A glutamate, set between a proline and a leucine in a loop, places a negative charge amid the largely nonpolar residues of this site. The target is a MIP18 family-like domain-containing protein from Alphaproteobacteria, and the binder is a nanobody.

Target sequence: MSDISGKYHSLDPAILECLSDVMDPELGLSVVDLGLVYQALRTPDAVEVALTLTTRACPLGGMIVEEARERLSHRFQDASRIDVRLVWEPVWKPDFITTGGQDLLGRLRRKTF

Starting nanobody: QVQLQESGGGLVQAGGSLRLSCAASGYTLQIVGVGWYRQAPGKEREFVAAIAVSGYIDYADSVKGRFTISRDNAKNTVYLQMNSLKPEDTAVYYCAAPLLGSDGLNRYWGQGTQVTVSS

In silico complex, binder last:
Amino acid sequence: MSDISGKYHSLDPAILECLSDVMDPELGLSVVDLGLVYQALRTPDAVEVALTLTTRACPLGGMIVEEARERLSHRFQDASRIDVRLVWEPVWKPDFITTGGQDLLGRLRRKTF
Amino acid sequence: QVQLQESGGGLVQAGGSLRLSCAASGYTLQIVGVGWYRQAPGKEREFVAAIAVSGYIDYADSVKGRFTISRDNAKNTVYLQMNSLKPEDTAVYYCAAPLLGSDGLNRYWGQGTQVTVSS
């Protein structure tokens, strides 16, 4: 995970597991694998998630937020608030892709060419 | 080498139909999102339609109900079926697929195909 810790504190594992099925529509990897989850915080009454996109100009970006909110609401039914927001700082870069995400990208490109 | 090639453009009367094709070589369109964009004279390039890796589809409001994007993975081709064409649809149409470089996400673009809708 790239070092963005100066702005965000927490990446809760249960939230990340839930978000691992939310796929970026352009690259086909999860938002977790692409390093797009900047915050994933579970408090007693809320789930708070900050996501970014691979580019601000992605025409399909709205689906990511909606899908994330739906999955989190289903998984964390005891939370009174599910907050999913798009953030643009820091600007996402490919070096934010996790080691697992890089491995998946390499395998997908080899198998399809 | 990667190449995207649009085809199917031409001159058509208002109310008519065209089907554009975006064929790829050296690149598999099945594993990426693919978009159609257009640029009219004197205007900026604008989004028309996109199909996600998952198959989720979105359209610009101006073309909803008239245009249909689809993908044929066996032919490595993405299509844009354009019905009920209007003069304001006149533009060069481009397909685009993502290119992940060391500095960010960019796009491969085709050379474009001209669509002209006469009134």

All structures and effects described here are computed, and none has been confirmed by experiment. Residues are numbered sequentially along each chain, without an antibody numbering scheme.

In the starting design, that glutamate, target Glu26, forms a salt bridge with binder Arg107 and a backbone hydrogen bond with binder Gly33. Each trial modifies the best design so far and is compared with it, and mutations are carried forward only where stated.

## Trial 1: Positions 33 and 105

Gly33 to Tyr in CDR1 and Leu105 to Phe in CDR3 have a negative predicted effect. Beforehand, binder Gly33 bonds to target Glu26, and binder Leu105 rests against target Leu27 and Thr54. The variant cannot be placed reliably on the target; either new ring might crowd these contacts.

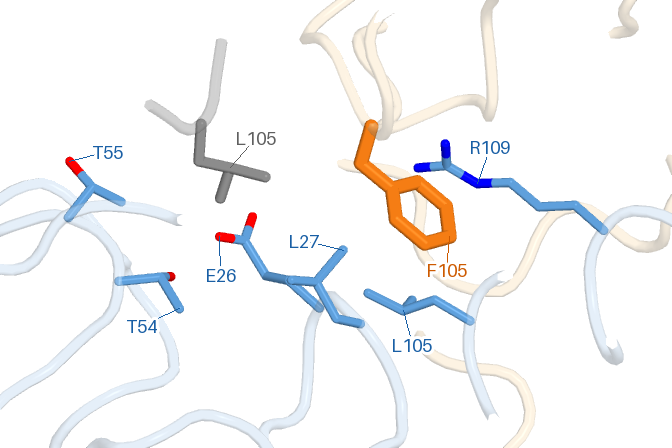
Binder Leu105 to Phe, overlaid on the earlier pose, with the old side chain gray, the new one orange and target Glu26, Leu27, Thr54 and Thr55 blue. Each close-up shows one of several predicted models, with close polar atoms joined by dashes; some don't hold up in repeat predictions, and the text doesn't count them.

## Trial 2: Position 101

For Gly101 to Leu in CDR3, the predicted effect is negative. The glycine only grazes target Pro94, and with leucine no dependable binding mode emerges. The loop may need glycine's small size or backbone freedom.

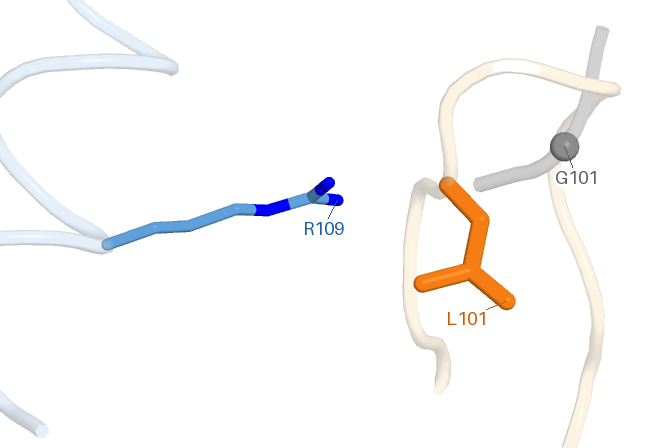
Gly101 to Leu, overlaid on the earlier pose, with target Arg109.

## Trial 3: Positions 52 and 107

Combining Ala52 to Tyr in CDR2 with Arg107 to Ser in CDR3 gives a negative predicted effect. The alanine lies against target Pro25, and the arginine pairs with target Glu26. The variant's placement is uncertain, which could reflect tyrosine's bulk, the lost charge or both.

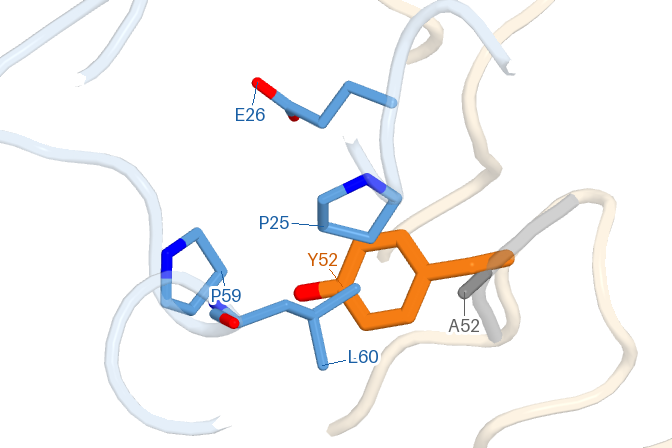
Ala52 to Tyr, overlaid on the earlier pose, with target Pro25, Glu26, Pro59 and Leu60.

## Trial 4: Position 105

Binder Leu105 to Met has a positive predicted effect and is carried forward. Methionine keeps leucine's contacts with target Leu27 and Thr54 and also reaches Thr55. Its flexible, unbranched chain probably follows this surface more closely while remaining nonpolar.

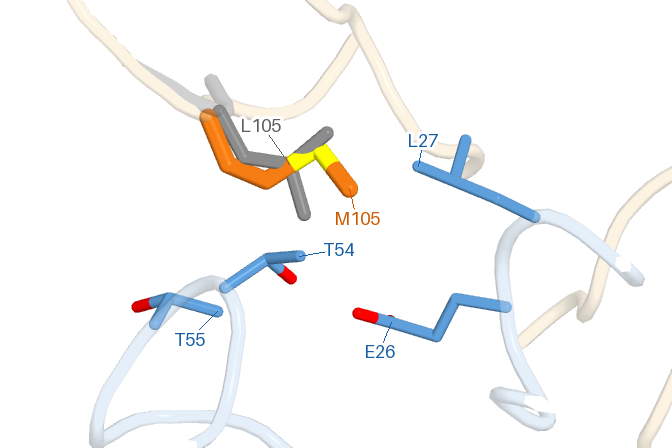
Binder Leu105 to Met, with target Glu26, Leu27, Thr54 and Thr55.

## Trial 5: Positions 28 and 102

With Thr28 to Leu in CDR1 and Ser102 to Trp in CDR3, the predicted effect is strongly negative. The original residues merely brush target Thr112 and Pro94, respectively, and the variant yields no trustworthy complex. Both mutations replace small polar groups with larger hydrophobic ones, but such slight contacts do not explain the loss.

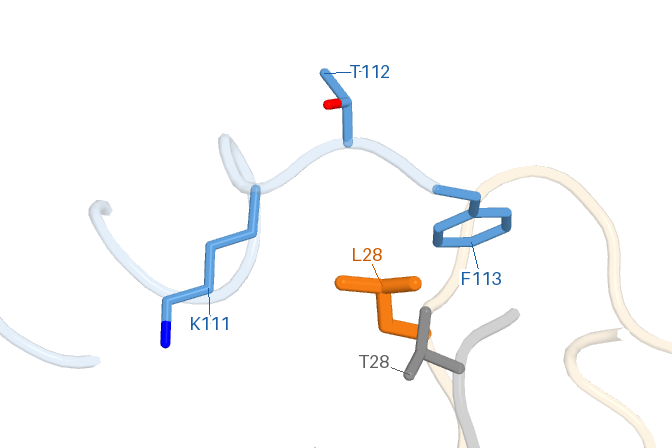
Thr28 to Leu, with target Lys111, Thr112 and Phe113.

## Trial 6: Position 101

The predicted effect of Gly101 to Trp is strongly negative. A glancing contact with target Pro94 gives way to an uncertain pose. Since leucine and tryptophan each do harm alone, this part of CDR3 appears intolerant of bulk.

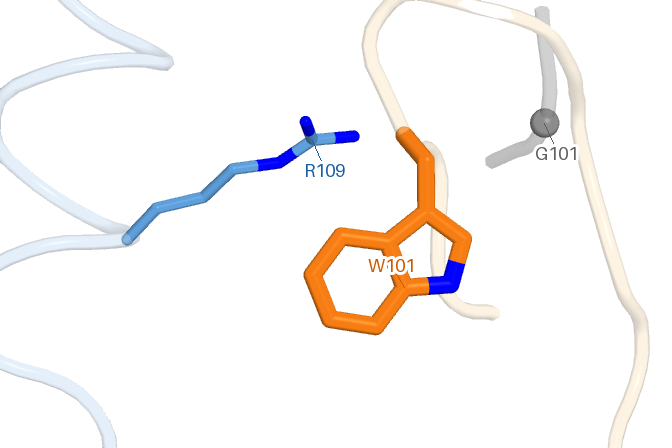
Gly101 to Trp, overlaid on the earlier pose, with target Arg109.

## Trial 7: Positions 56 and 105

Tyr56 to Trp in CDR2, paired with Met105 to Asp, has a strongly negative predicted effect. The tyrosine covers target Leu60 and Met63, and the methionine meets target Leu27, Thr54 and Thr55; their replacements cannot be located with confidence. Burying a carboxylate against leucine is plausibly costly, although the larger ring may contribute.

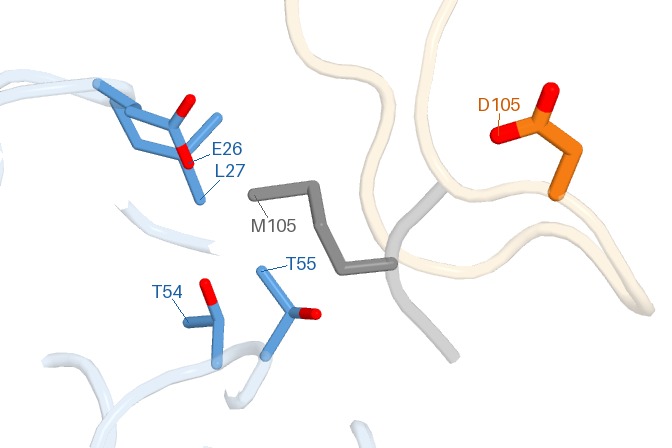
Met105 to Asp, overlaid on the earlier pose, with target Glu26, Leu27, Thr54 and Thr55.

## Trial 8: Positions 53 and 105

Val53 to Trp in CDR2 and Met105 to Ile together have a positive predicted effect, and both are kept. Binder position 53 trades a backbone hydrogen bond to target Pro25 and contact with Gly28 for packing against target Thr112. The isoleucine holds target Leu27 and Thr54 but not Thr55.

The nanobody also shifts. Its Val32 now meets target Leu27, and its framework Tyr37 hydrogen-bonds to target Glu26, while binder Gly33, Phe47 and Ala50 lose their earlier contacts. The gain may come from this rearrangement and cannot be assigned to either mutation.

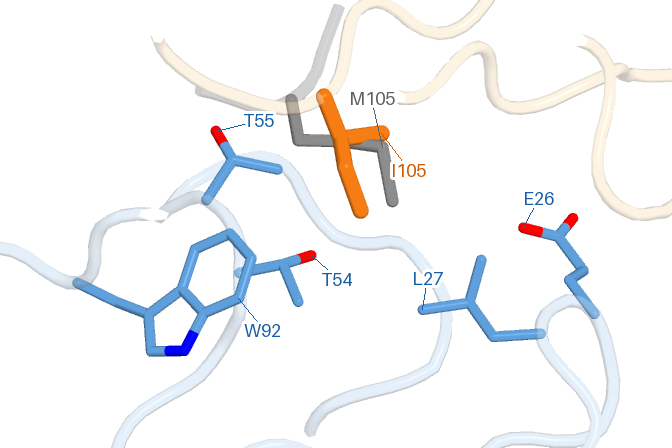
Met105 to Ile, with target Leu27, Thr54, Thr55 and Trp92.

## Trial 9: Positions 29 and 52

For Leu29 to Gln in CDR1 with Ala52 to Val, the predicted effect is strongly negative. The leucine scarcely reaches target Arg109, whereas the alanine now sits against target Leu27. No reliable pose results, perhaps because a branched side chain does not fit the alanine's space, though neither mutation is tested alone.

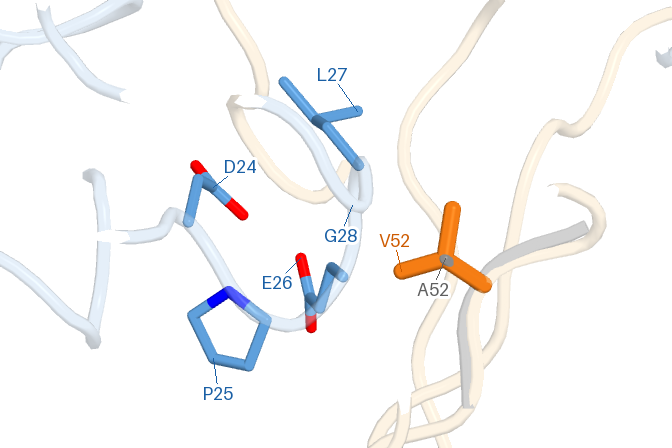
Ala52 to Val, overlaid on the earlier pose, with target Asp24 through Gly28.

## Trial 10: Positions 29, 58 and 105

Leu29 to Asn, Asp58 to Thr in CDR2 and Ile105 to Met give a positive predicted effect, and all are carried forward. Binder position 29 still just brushes target Arg109, and position 58 stays against target Pro25. Methionine retains target Leu27 and Thr54 and adds Trp92. Its reach may help, as may removing a charge beside the nonpolar proline.

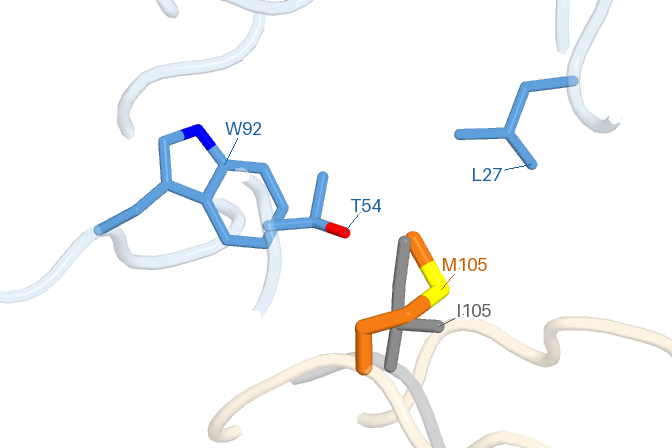
Ile105 to Met, with target Leu27, Thr54 and Trp92.

## Trial 11: Position 50

Ala50 to Gly in CDR2 has a negative predicted effect. Alanine contacts target Pro25 and Glu26, whereas glycine only skims Pro25. Binder Trp53 gains contacts with target Lys111 and Thr112, but these apparently do not make up for the missing methyl group.

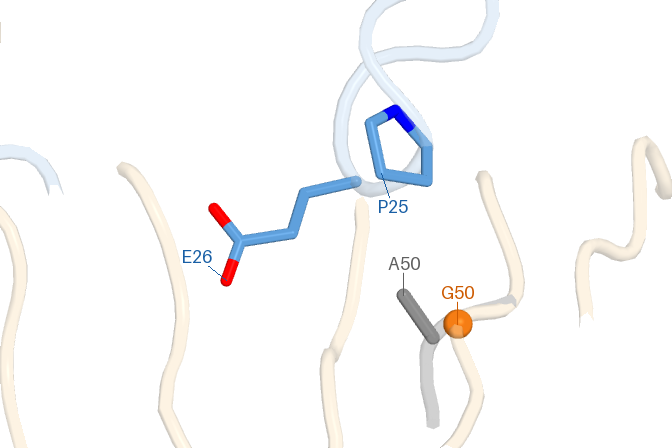
Ala50 to Gly, with target Pro25 and Glu26.

## Trial 12: Positions 98 and 107

When Pro98 to Leu and Arg107 to Phe are combined in CDR3, the predicted effect is strongly negative. The proline rests on target Glu26 and Leu27, and the arginine pairs with Glu26 while touching target Pro59. The variant has no well-defined placement. Phenylalanine cannot hydrogen-bond to the carboxylate, and losing proline may also loosen the loop.

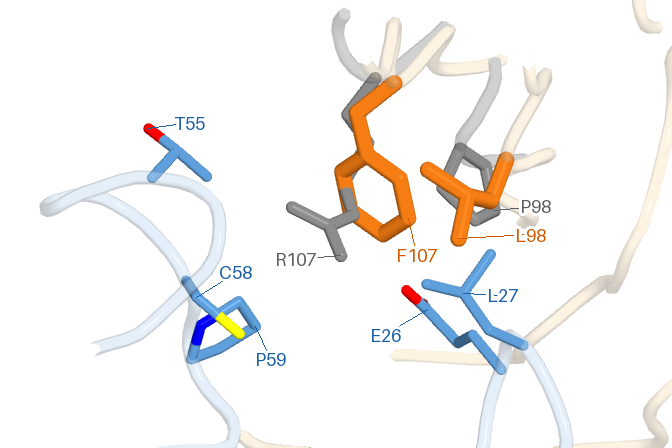
Arg107 to Phe and Pro98 to Leu, overlaid on the earlier pose, with target Glu26, Leu27 and Pro59.

## Trial 13: Positions 50 and 53

The predicted effect of Ala50 to His with Trp53 to Ile is positive, and both are retained. Histidine lies against target Glu26 and hydrogen-bonds to its backbone, while binder position 53 moves from target Phe113 to Leu108 and Thr112. Binder Ser54 gains a hydrogen bond to the backbone of target Gly28, and binder Thr58 reaches target Met63. Together these seem to outweigh the contacts lost between binder Tyr37 and target Glu26, and between binder Pro98 and target Leu27.

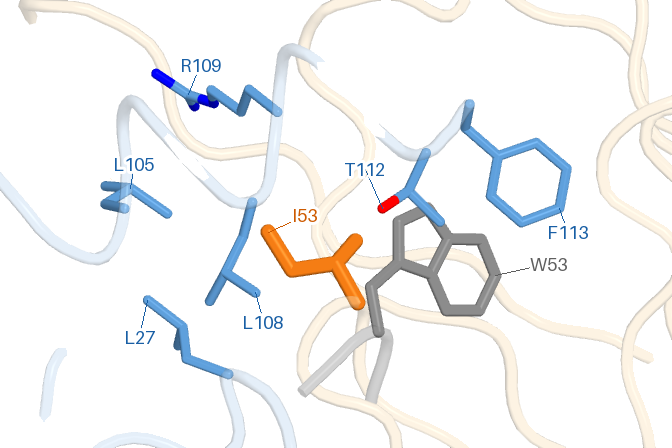
Trp53 to Ile, with target Leu27, Leu108, Thr112 and Phe113.

## Trial 14: Positions 54 and 107

Ser54 to Lys in CDR2 and Arg107 to Ser produce a strongly negative predicted effect. Lysine still touches target Leu108 but loses serine's hydrogen bond and packing with target Gly28. Binder Ser107 has no stable partner, forfeiting the salt bridge to target Glu26 and the contact with Pro59. Losing polar anchors at both positions probably explains the large drop.

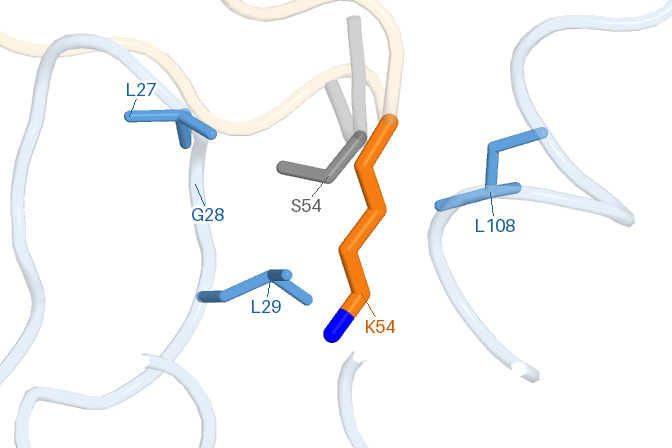
Ser54 to Lys, with target Leu27, Gly28, Leu29 and Leu108.

## Trial 15: Positions 28, 31 and 104

With Thr28 to Arg and Ile31 to Tyr in CDR1, plus Gly104 to Leu in CDR3, the predicted effect is negative. Arginine engages target Phe113 more fully than threonine, tyrosine keeps isoleucine's contact with that ring, and binder position 104 remains marginal to target Pro94. However, binder Ser54, Arg71 and Asn73 lose packing against target Gly28, Phe113 and Thr112, respectively, suggesting that the added bulk displaces existing contacts.

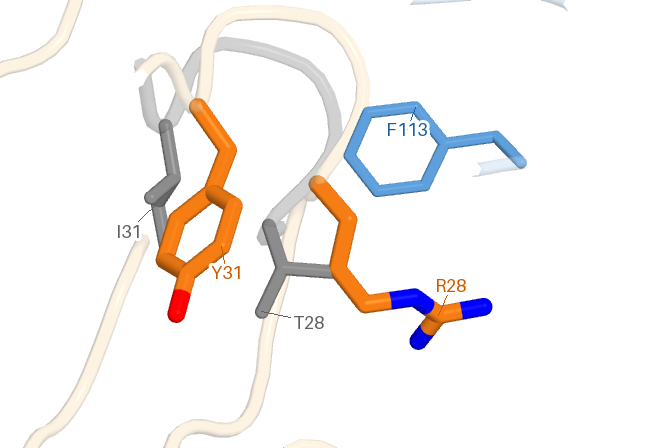
Ile31 to Tyr and Thr28 to Arg, with target Phe113.

## Trial 16: Positions 29 and 107

Asn29 to Ser with Arg107 to Trp has an essentially neutral predicted effect, and neither is kept. Binder position 29 remains peripheral. Tryptophan gives up the salt bridge and the contact with target Pro59, but lies against target Glu26 and hydrogen-bonds to it. That bond, with new contacts elsewhere to target Leu27 and Thr55, may offset those losses and the separation of binder Pro98 from Glu26.

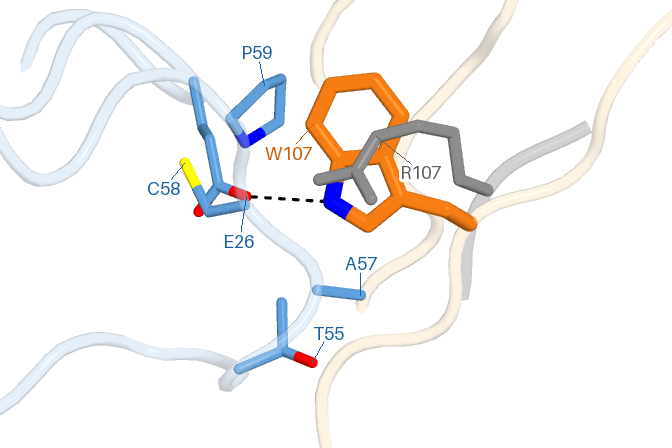
Arg107 to Trp, with target Glu26, Thr55 and Pro59.

## Trial 17: Positions 29 and 31

For Asn29 to Ala and Ile31 to Met, the predicted effect is negligible, so the best design so far stands. Alanine only grazes target Arg109, and methionine replaces isoleucine against target Phe113. Binder Asn73 loses contact with target Thr112 at little apparent cost.

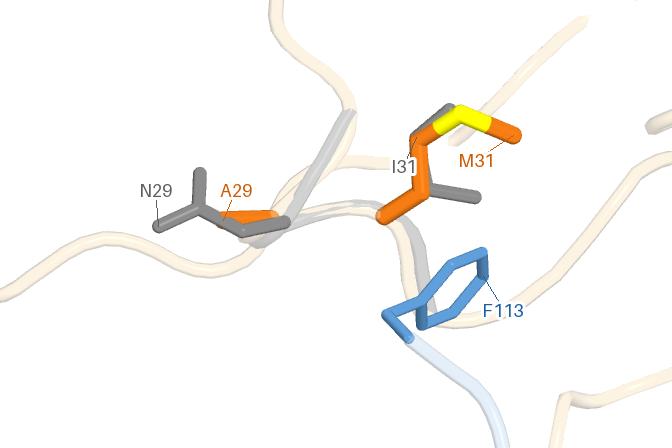
Ile31 to Met and Asn29 to Ala, with target Phe113.

## Trial 18: Positions 56 and 107

Tyr56 to Gln and Arg107 to Lys have a negative predicted effect. Tyrosine spans target Met23, Pro25 and Gly28, whereas glutamine reaches only Gly28. Lysine preserves the salt bridge to target Glu26 but leaves Pro59. Although binder Ile53 gains target Leu105, binder Tyr37, Phe47 and Pro98 each lose packing, so a poorer nonpolar fit is the likely cause.

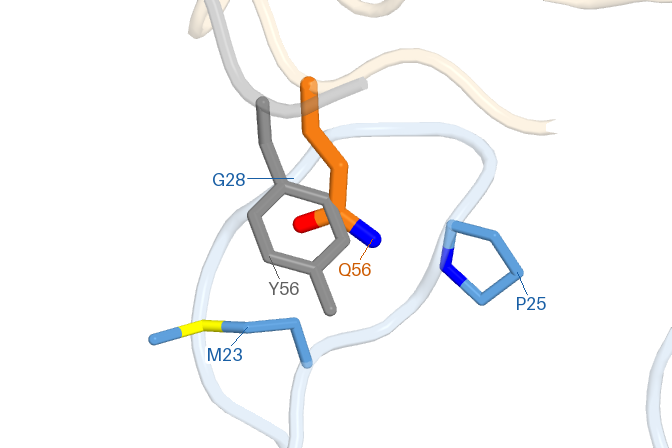
Tyr56 to Gln, with target Met23, Pro25 and Gly28.

## What the predictions favor

The best design overall comes from trial 13 and is predicted to be far better than the start. It carries Leu29 to Asn, Ala50 to His, Val53 to Ile, Asp58 to Thr and Leu105 to Met.

Final nanobody: QVQLQESGGGLVQAGGSLRLSCAASGYTNQIVGVGWYRQAPGKEREFVAHIAISGYITYADSVKGRFTISRDNAKNTVYLQMNSLKPEDTAVYYCAAPLLGSDGMNRYWGQGTQVTVSS

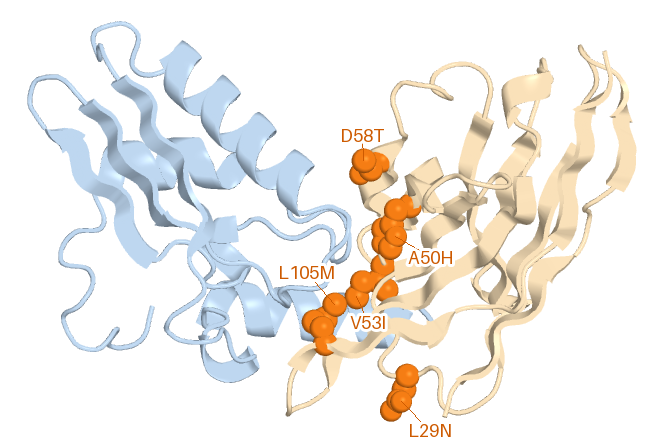
The final complex, with the target pale blue, the binder pale orange and side chains that differ from the start as orange spheres.

The predictions favor a binder that gives the target's Glu26 loop polar partners. Binder Arg107 pairs with the carboxylate, while His50 and Ser54 bond to the loop's backbone. A long hydrogen-bond donor seems suited to position 107: a variant with tryptophan holds level, whereas those with serine, phenylalanine or even lysine fall behind, always alongside another mutation.

Around these bonds, the preference is for close nonpolar packing. Binder Met105, the only substitution favorable in isolation, covers target Leu27 and Thr54. The aromatic binder Tyr56 and uncharged Thr58 meet target Pro25, and the aliphatic binder Ile53 and Ile31 engage the stretch from target Leu108 to Phe113.

The predictions argue most directly against bulk at binder Gly101 and against glycine at position 50. Less certainly, because the evidence comes from combined mutations, they favor keeping position 52 small and position 105 flexible and uncharged.